Minibinder variants against ribosomal protein uS4

Target, small ribosomal subunit protein uS4 from a Gemmatimonadota bacterium: MSEPRLKKIRRLGTDIPGLTRKRTDRRPYPPGQHGQTRQRRKVSEYRRRLEEKQKVKLNYNLSERQMRRYFRDAAHDDGVTGDALFRALEKRLSNSVFRSGMAVTERAARQLVSHGHILVDGTRVDRPGYSLSVGQTVELAHKMRENVQVLESVQRPPQVQLPSYITRTDDGFLFRIQSEPLRADVPFIVDDRAIIEFYAR

Starting binder, 81 residues: DDEDLEILEELLGLIIENLLDTISESLEAILDYQDPPFGPPSSPYDIYDIDDDDNPYPNFIDDVKLTFEAGIELIEEVFGN

The site was a broad, arginine-rich surface. The binder's two acidic helices lay along the target from Q39 to R68, while the long loop between them reached the target's H115, D126 and R127. Structures and outcomes alike were computed rather than measured, and may be mistaken. Each variant was made from and compared with the reference, the best design up to that point. All substitutions were in the binder.

L74→W appeared beneficial to predicted binding. In the second helix, leucine had rested against the target's Y46, and the larger tryptophan reached its K42 as well. The binder's L11 and I15 also met that tyrosine, so fuller packing may have helped. This variant became the reference.

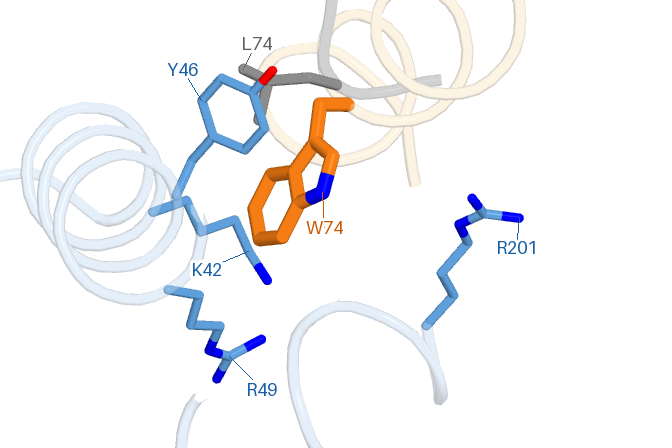
L74→W, with the old side chain gray, the new one orange, and target residues K42, Y46, R49 and R201 blue. Here and below, any dashes link polar atoms that lie close in one sampled model; a bond that most other predictions lack is treated as absent in the text.

Against the reference, F38→M with Y45→F was predicted to give a poorer binder. In the loop, methionine kept the target's L112 and M144 and added V150, but lost phenylalanine's contacts with Q111, H117, N147 and Q149. Without its hydroxyl, the ring at position 45 left the target's R127. Either loss could have mattered, and both substitutions were dropped.

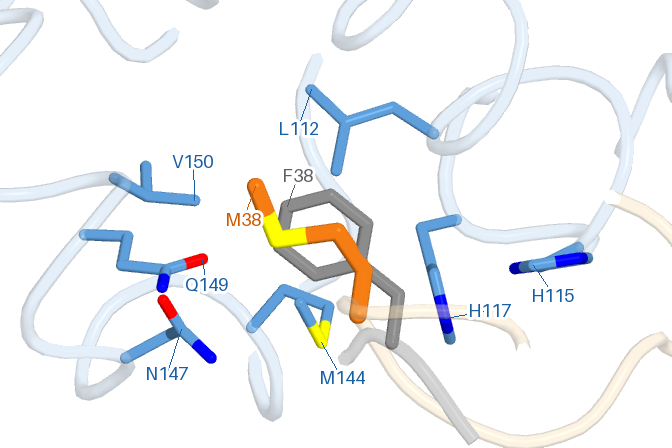
F38→M among target residues L112, H117, M144, N147, Q149 and V150.

With Y45→K and A70→D, the binder was predicted to hold the target more tightly. The loop lysine traded tyrosine's contact with target R127 for a salt bridge to target D126 and hydrogen bonds to the backbone there and at S114. Position 70, in the second helix, still only grazed the target. Neither substitution could be credited alone, and both were carried forward.

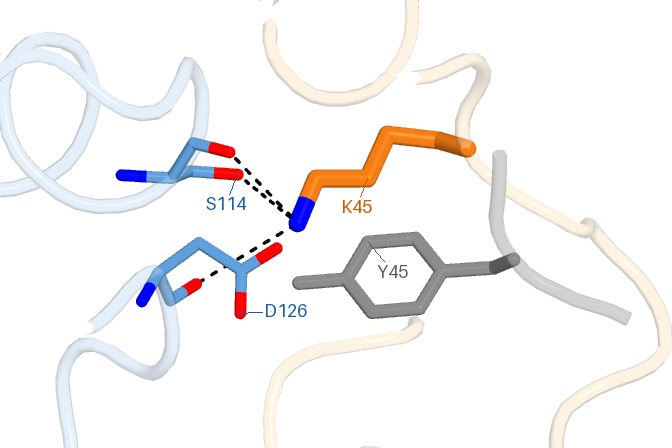
Y45→K near target S114 and D126, with the old binder laid onto the new pose.

Predicted binding held steady with P41→V and K45→L. Valine preserved the loop's contact with target H115, whereas leucine gave up all of lysine's interactions with target S114 and D126. This suggested that those bonds were dispensable, or were offset by other changes in the loop. The reference stayed.

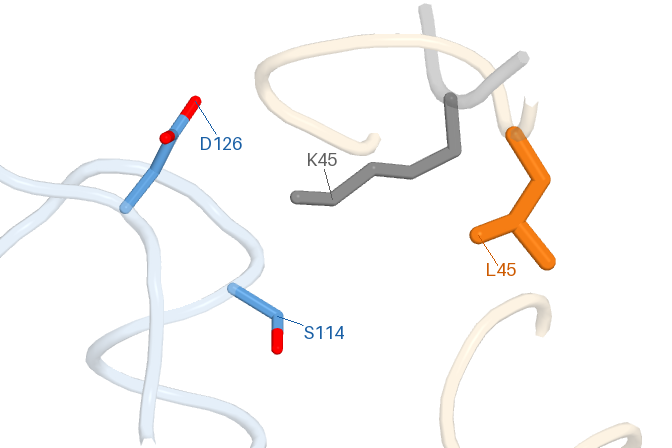
K45→L beside target S114 and D126.

The binder bearing D54→M was predicted to engage the target less tightly than the reference. The loop aspartate had formed a hydrogen bond to target Q66 and a salt bridge to target R92. Methionine could supply neither, and lay against target S114 and D126 to P128 in a shifted pose. The loss of a polar anchor probably outweighed this packing, and aspartate was retained.

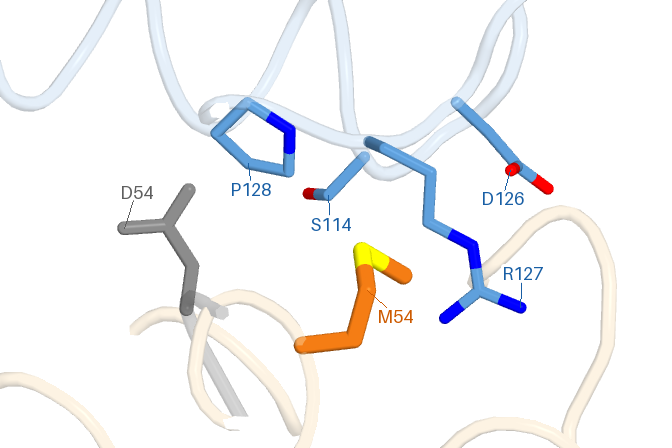
D54→M near target S114, D126, R127 and P128, with the old binder laid onto the new pose.

F79→T appeared inconsequential for predicted binding. Phenylalanine, at the end of the second helix, had leaned on target Q39, while the smaller threonine found no lasting partner. That contact seemed to contribute little. The substitution was not kept.

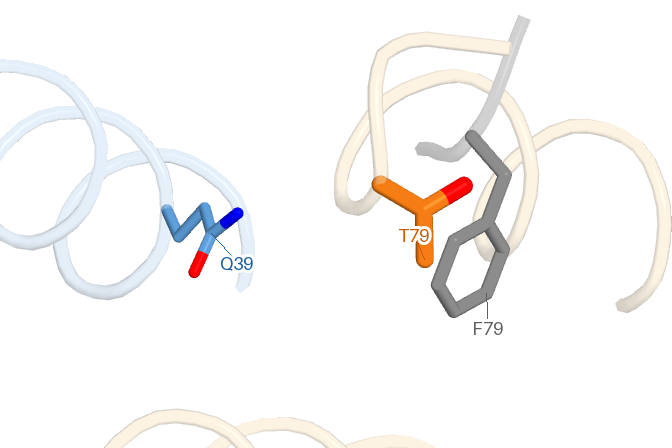
F79→T beside target Q39.

Relative to the reference, D21→L was predicted to leave binding unchanged. Both side chains merely brushed target Q54 from the first helix, which may explain why exchanging a charge for a hydrocarbon mattered so little. The reference stood.

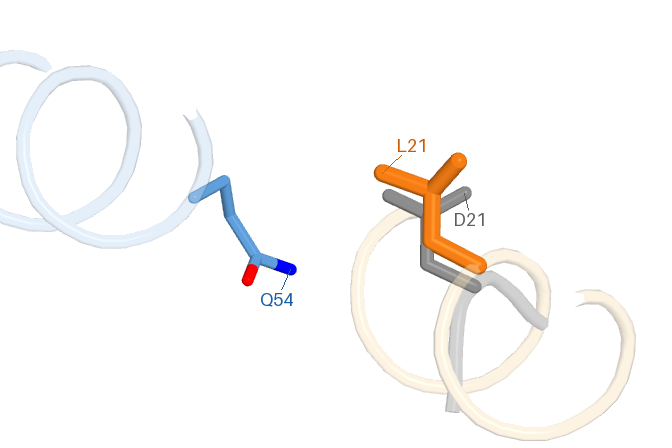
D21→L beside target Q54.

With I7→L and L14→W, modelled binding was weaker. In the first helix, leucine at position 7 kept the contacts with target Q39 and R40. Tryptophan at 14 still met target R47 but lost Y46, and the binder's E10 lost its salt bridge to that arginine. The bulky ring was the likelier cause, though it was not tested alone. Both were discarded.

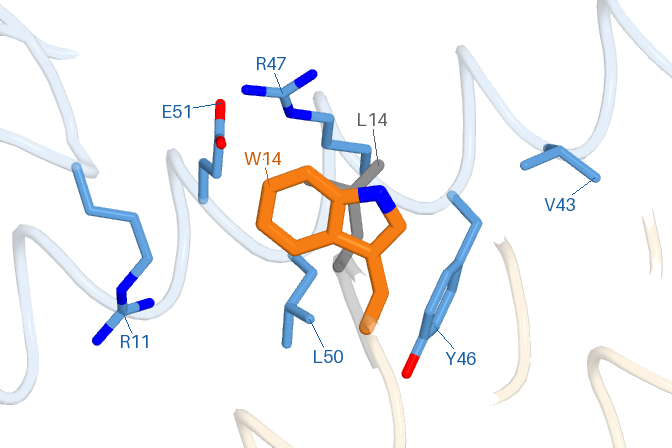
L14→W among target residues V43, Y46, R47 and L50.

Predicted binding worsened with T22→W. The first-helix threonine had scarcely reached target K57, whereas tryptophan pressed against the target's K57, L62 and S63. The pose shifted, and the binder's E25 and D32 lost salt bridges to target K57 and R110, respectively. The ring seemed to fit only by displacing the binder, and was not kept.

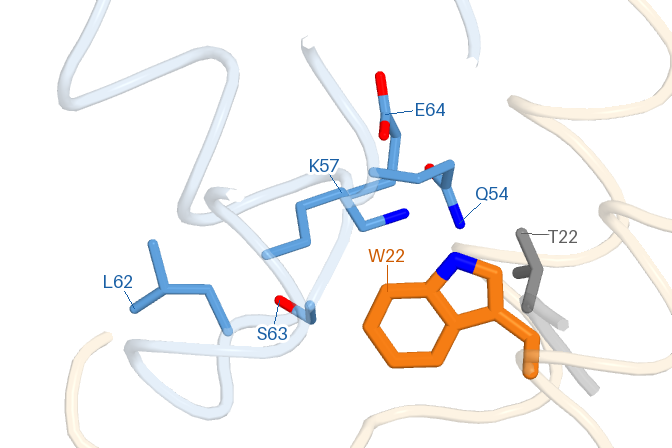
T22→W near target Q54, K57, L62, S63 and E64.

The binder carrying D54→P was expected to hold the target less tightly than the reference. Proline made no stable contact in place of aspartate's with target Q66, R92 and P128, and the binder's K45 lost its hydrogen bonds to the target backbone. As with methionine, the missing carboxylate was a plausible cause, perhaps compounded by a stiffer loop. Aspartate again stayed.

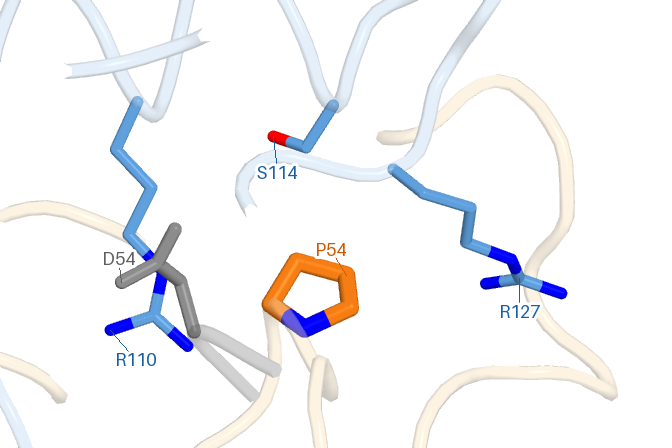
D54→P with target R110, S114 and R127, the old binder laid onto the new pose.

N59→D with E77→D appeared to have no real effect on computed binding. In the second helix, D59 added a salt bridge to target R65, while D77 kept glutamate's bridge to target K42 and gained a hydrogen bond to target Y46. The binder's L11 and I15 lost touch with that tyrosine, possibly cancelling the gains. Neither was carried forward.

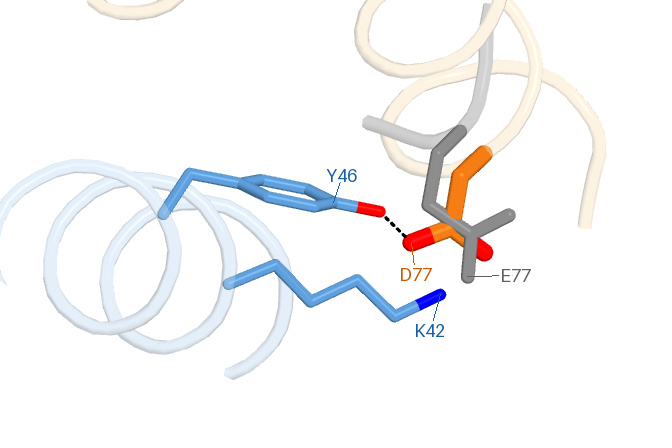
E77→D beside target K42 and Y46.

Against the reference, D35→S was predicted to give an equivalent binder. Either loop residue only skimmed the target's Q111 and H115, so the negative charge seemed unnecessary there. The reference was retained.

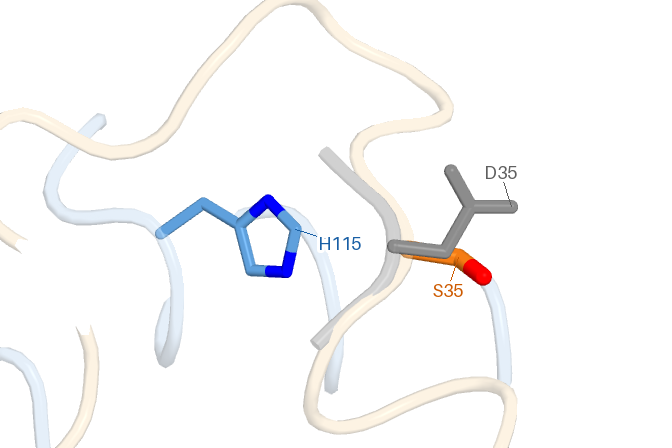
D35→S beside target H115.

With W74→A, the binder was predicted to bind more tightly. Alanine kept the contact with target Y46 and gave up K42, while the binder's D70 gained a salt bridge to target R201. Since tryptophan had earlier beaten leucine, size alone could not explain this. Removing the ring may have made room for that bridge, which was unavailable before D70 was introduced. This variant became the reference.

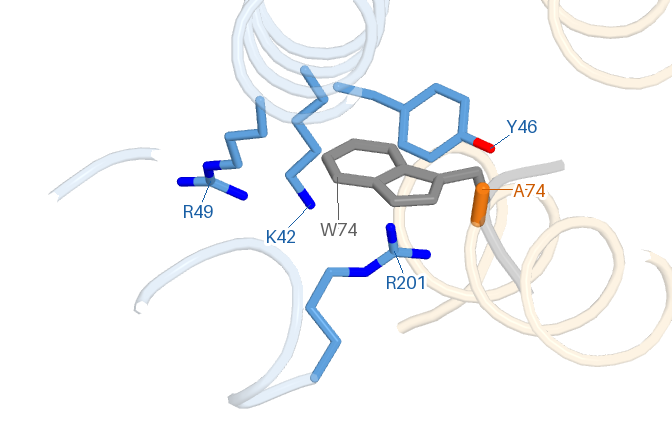
W74→A among target residues K42, Y46, R49 and R201.

Modelled binding declined with N18→D. In the first helix, both side chains lay against target L50, so the direct contacts did not explain the result. One possibility was the cost of placing a charge next to a hydrophobic residue. Asparagine was kept.

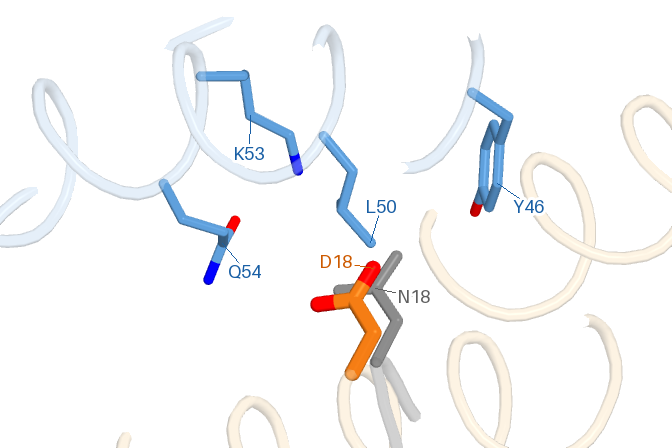
N18→D near target Y46, L50, K53 and Q54.

The binder bearing D62→I was predicted to engage the target more tightly than the reference. The second-helix aspartate had no persistent partner in the reference, whereas isoleucine settled against target R65, plausibly using the hydrocarbon part of the arginine. The binder's F38 and G39 also gained backbone hydrogen bonds to target H117 and H115. The substitution was carried forward.

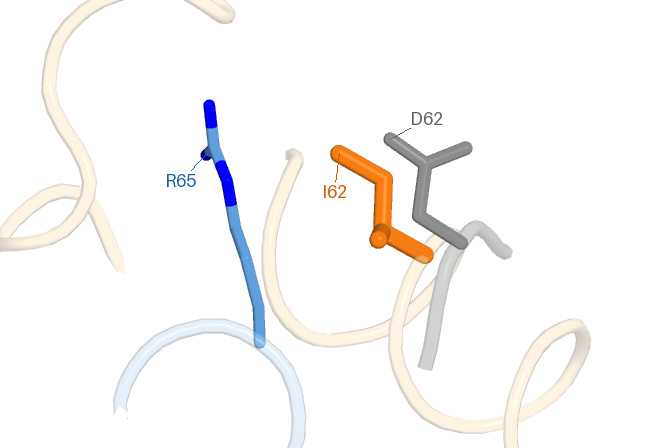
D62→I beside target R65.

P36→D appeared neutral for predicted binding. Aspartate kept proline's contact with target H115 and added a hydrogen bond to target H117, but the binder's F38 and G39 lost their backbone bonds to those histidines. The loop seemed to swap one set of bonds for another, and the reference stood.

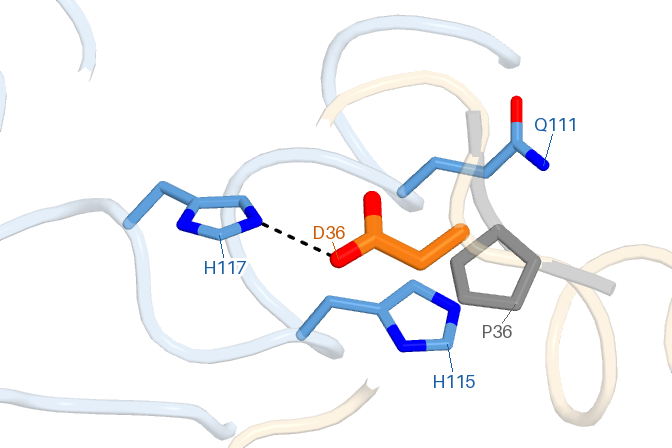
P36→D near target Q111, H115 and H117.

Compared with the reference, D21→V was predicted to leave binding about the same. Aspartate by then formed a salt bridge with target R10, while valine only grazed target Q54. As with leucine earlier, the charge seemed dispensable. The substitution was not adopted.

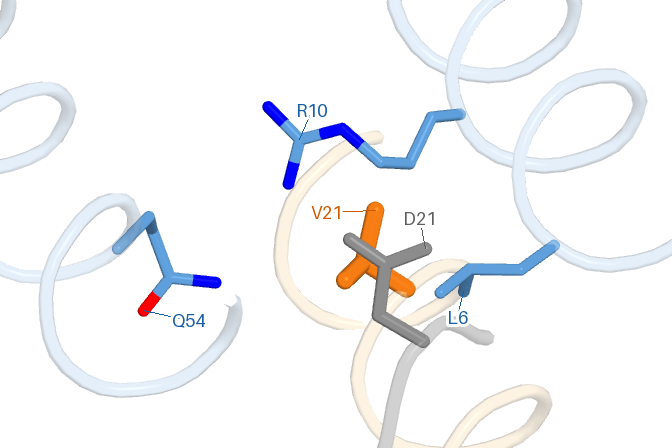
D21→V with target L6, R10 and Q54.

The best design overall was the variant that introduced D62→I: DDEDLEILEELLGLIIENLLDTISESLEAILDYQDPPFGPPSSPKDIYDIDDDDNPYPNFIIDVKLTFEDGIEAIEEVFGN

It differed from the start by Y45→K, D62→I, A70→D and L74→A, the last by way of tryptophan. It ranked far above the start in predicted binding, and its interface was modelled with confidence.

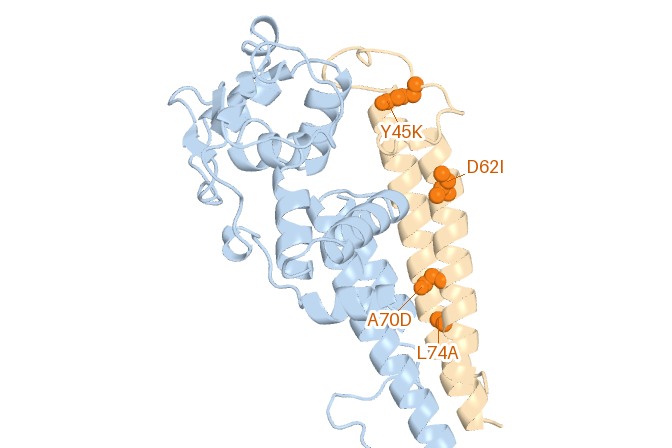
The whole final complex, with the target pale blue, the binder pale orange and the side chains that differ from the start as orange spheres.

Overall, the predictions favored acidic side chains where they had definite partners. The clearest case was the binder's D54, near target Q66. The binder's D70 paired with target R201, and its untested E3, E6, E10, E25 and D32 paired with other basic residues. Nonpolar packing complemented these charges, with the binder's I62 against target R65 and, once D70 was present, a small alanine at 74 against target Y46. The binder's aromatic F38 and aliphatic L14 also looked worth keeping, although each was changed only in a pair. Its K45 had no clear role in the final interface, and its positions 21, 35, 36 and 79 tolerated the replacements tried. The predictions disfavored removing the binder's carboxylate at 54, adding one at 18 beside target L50, and placing a bulky ring at 22 or, less certainly, at 14.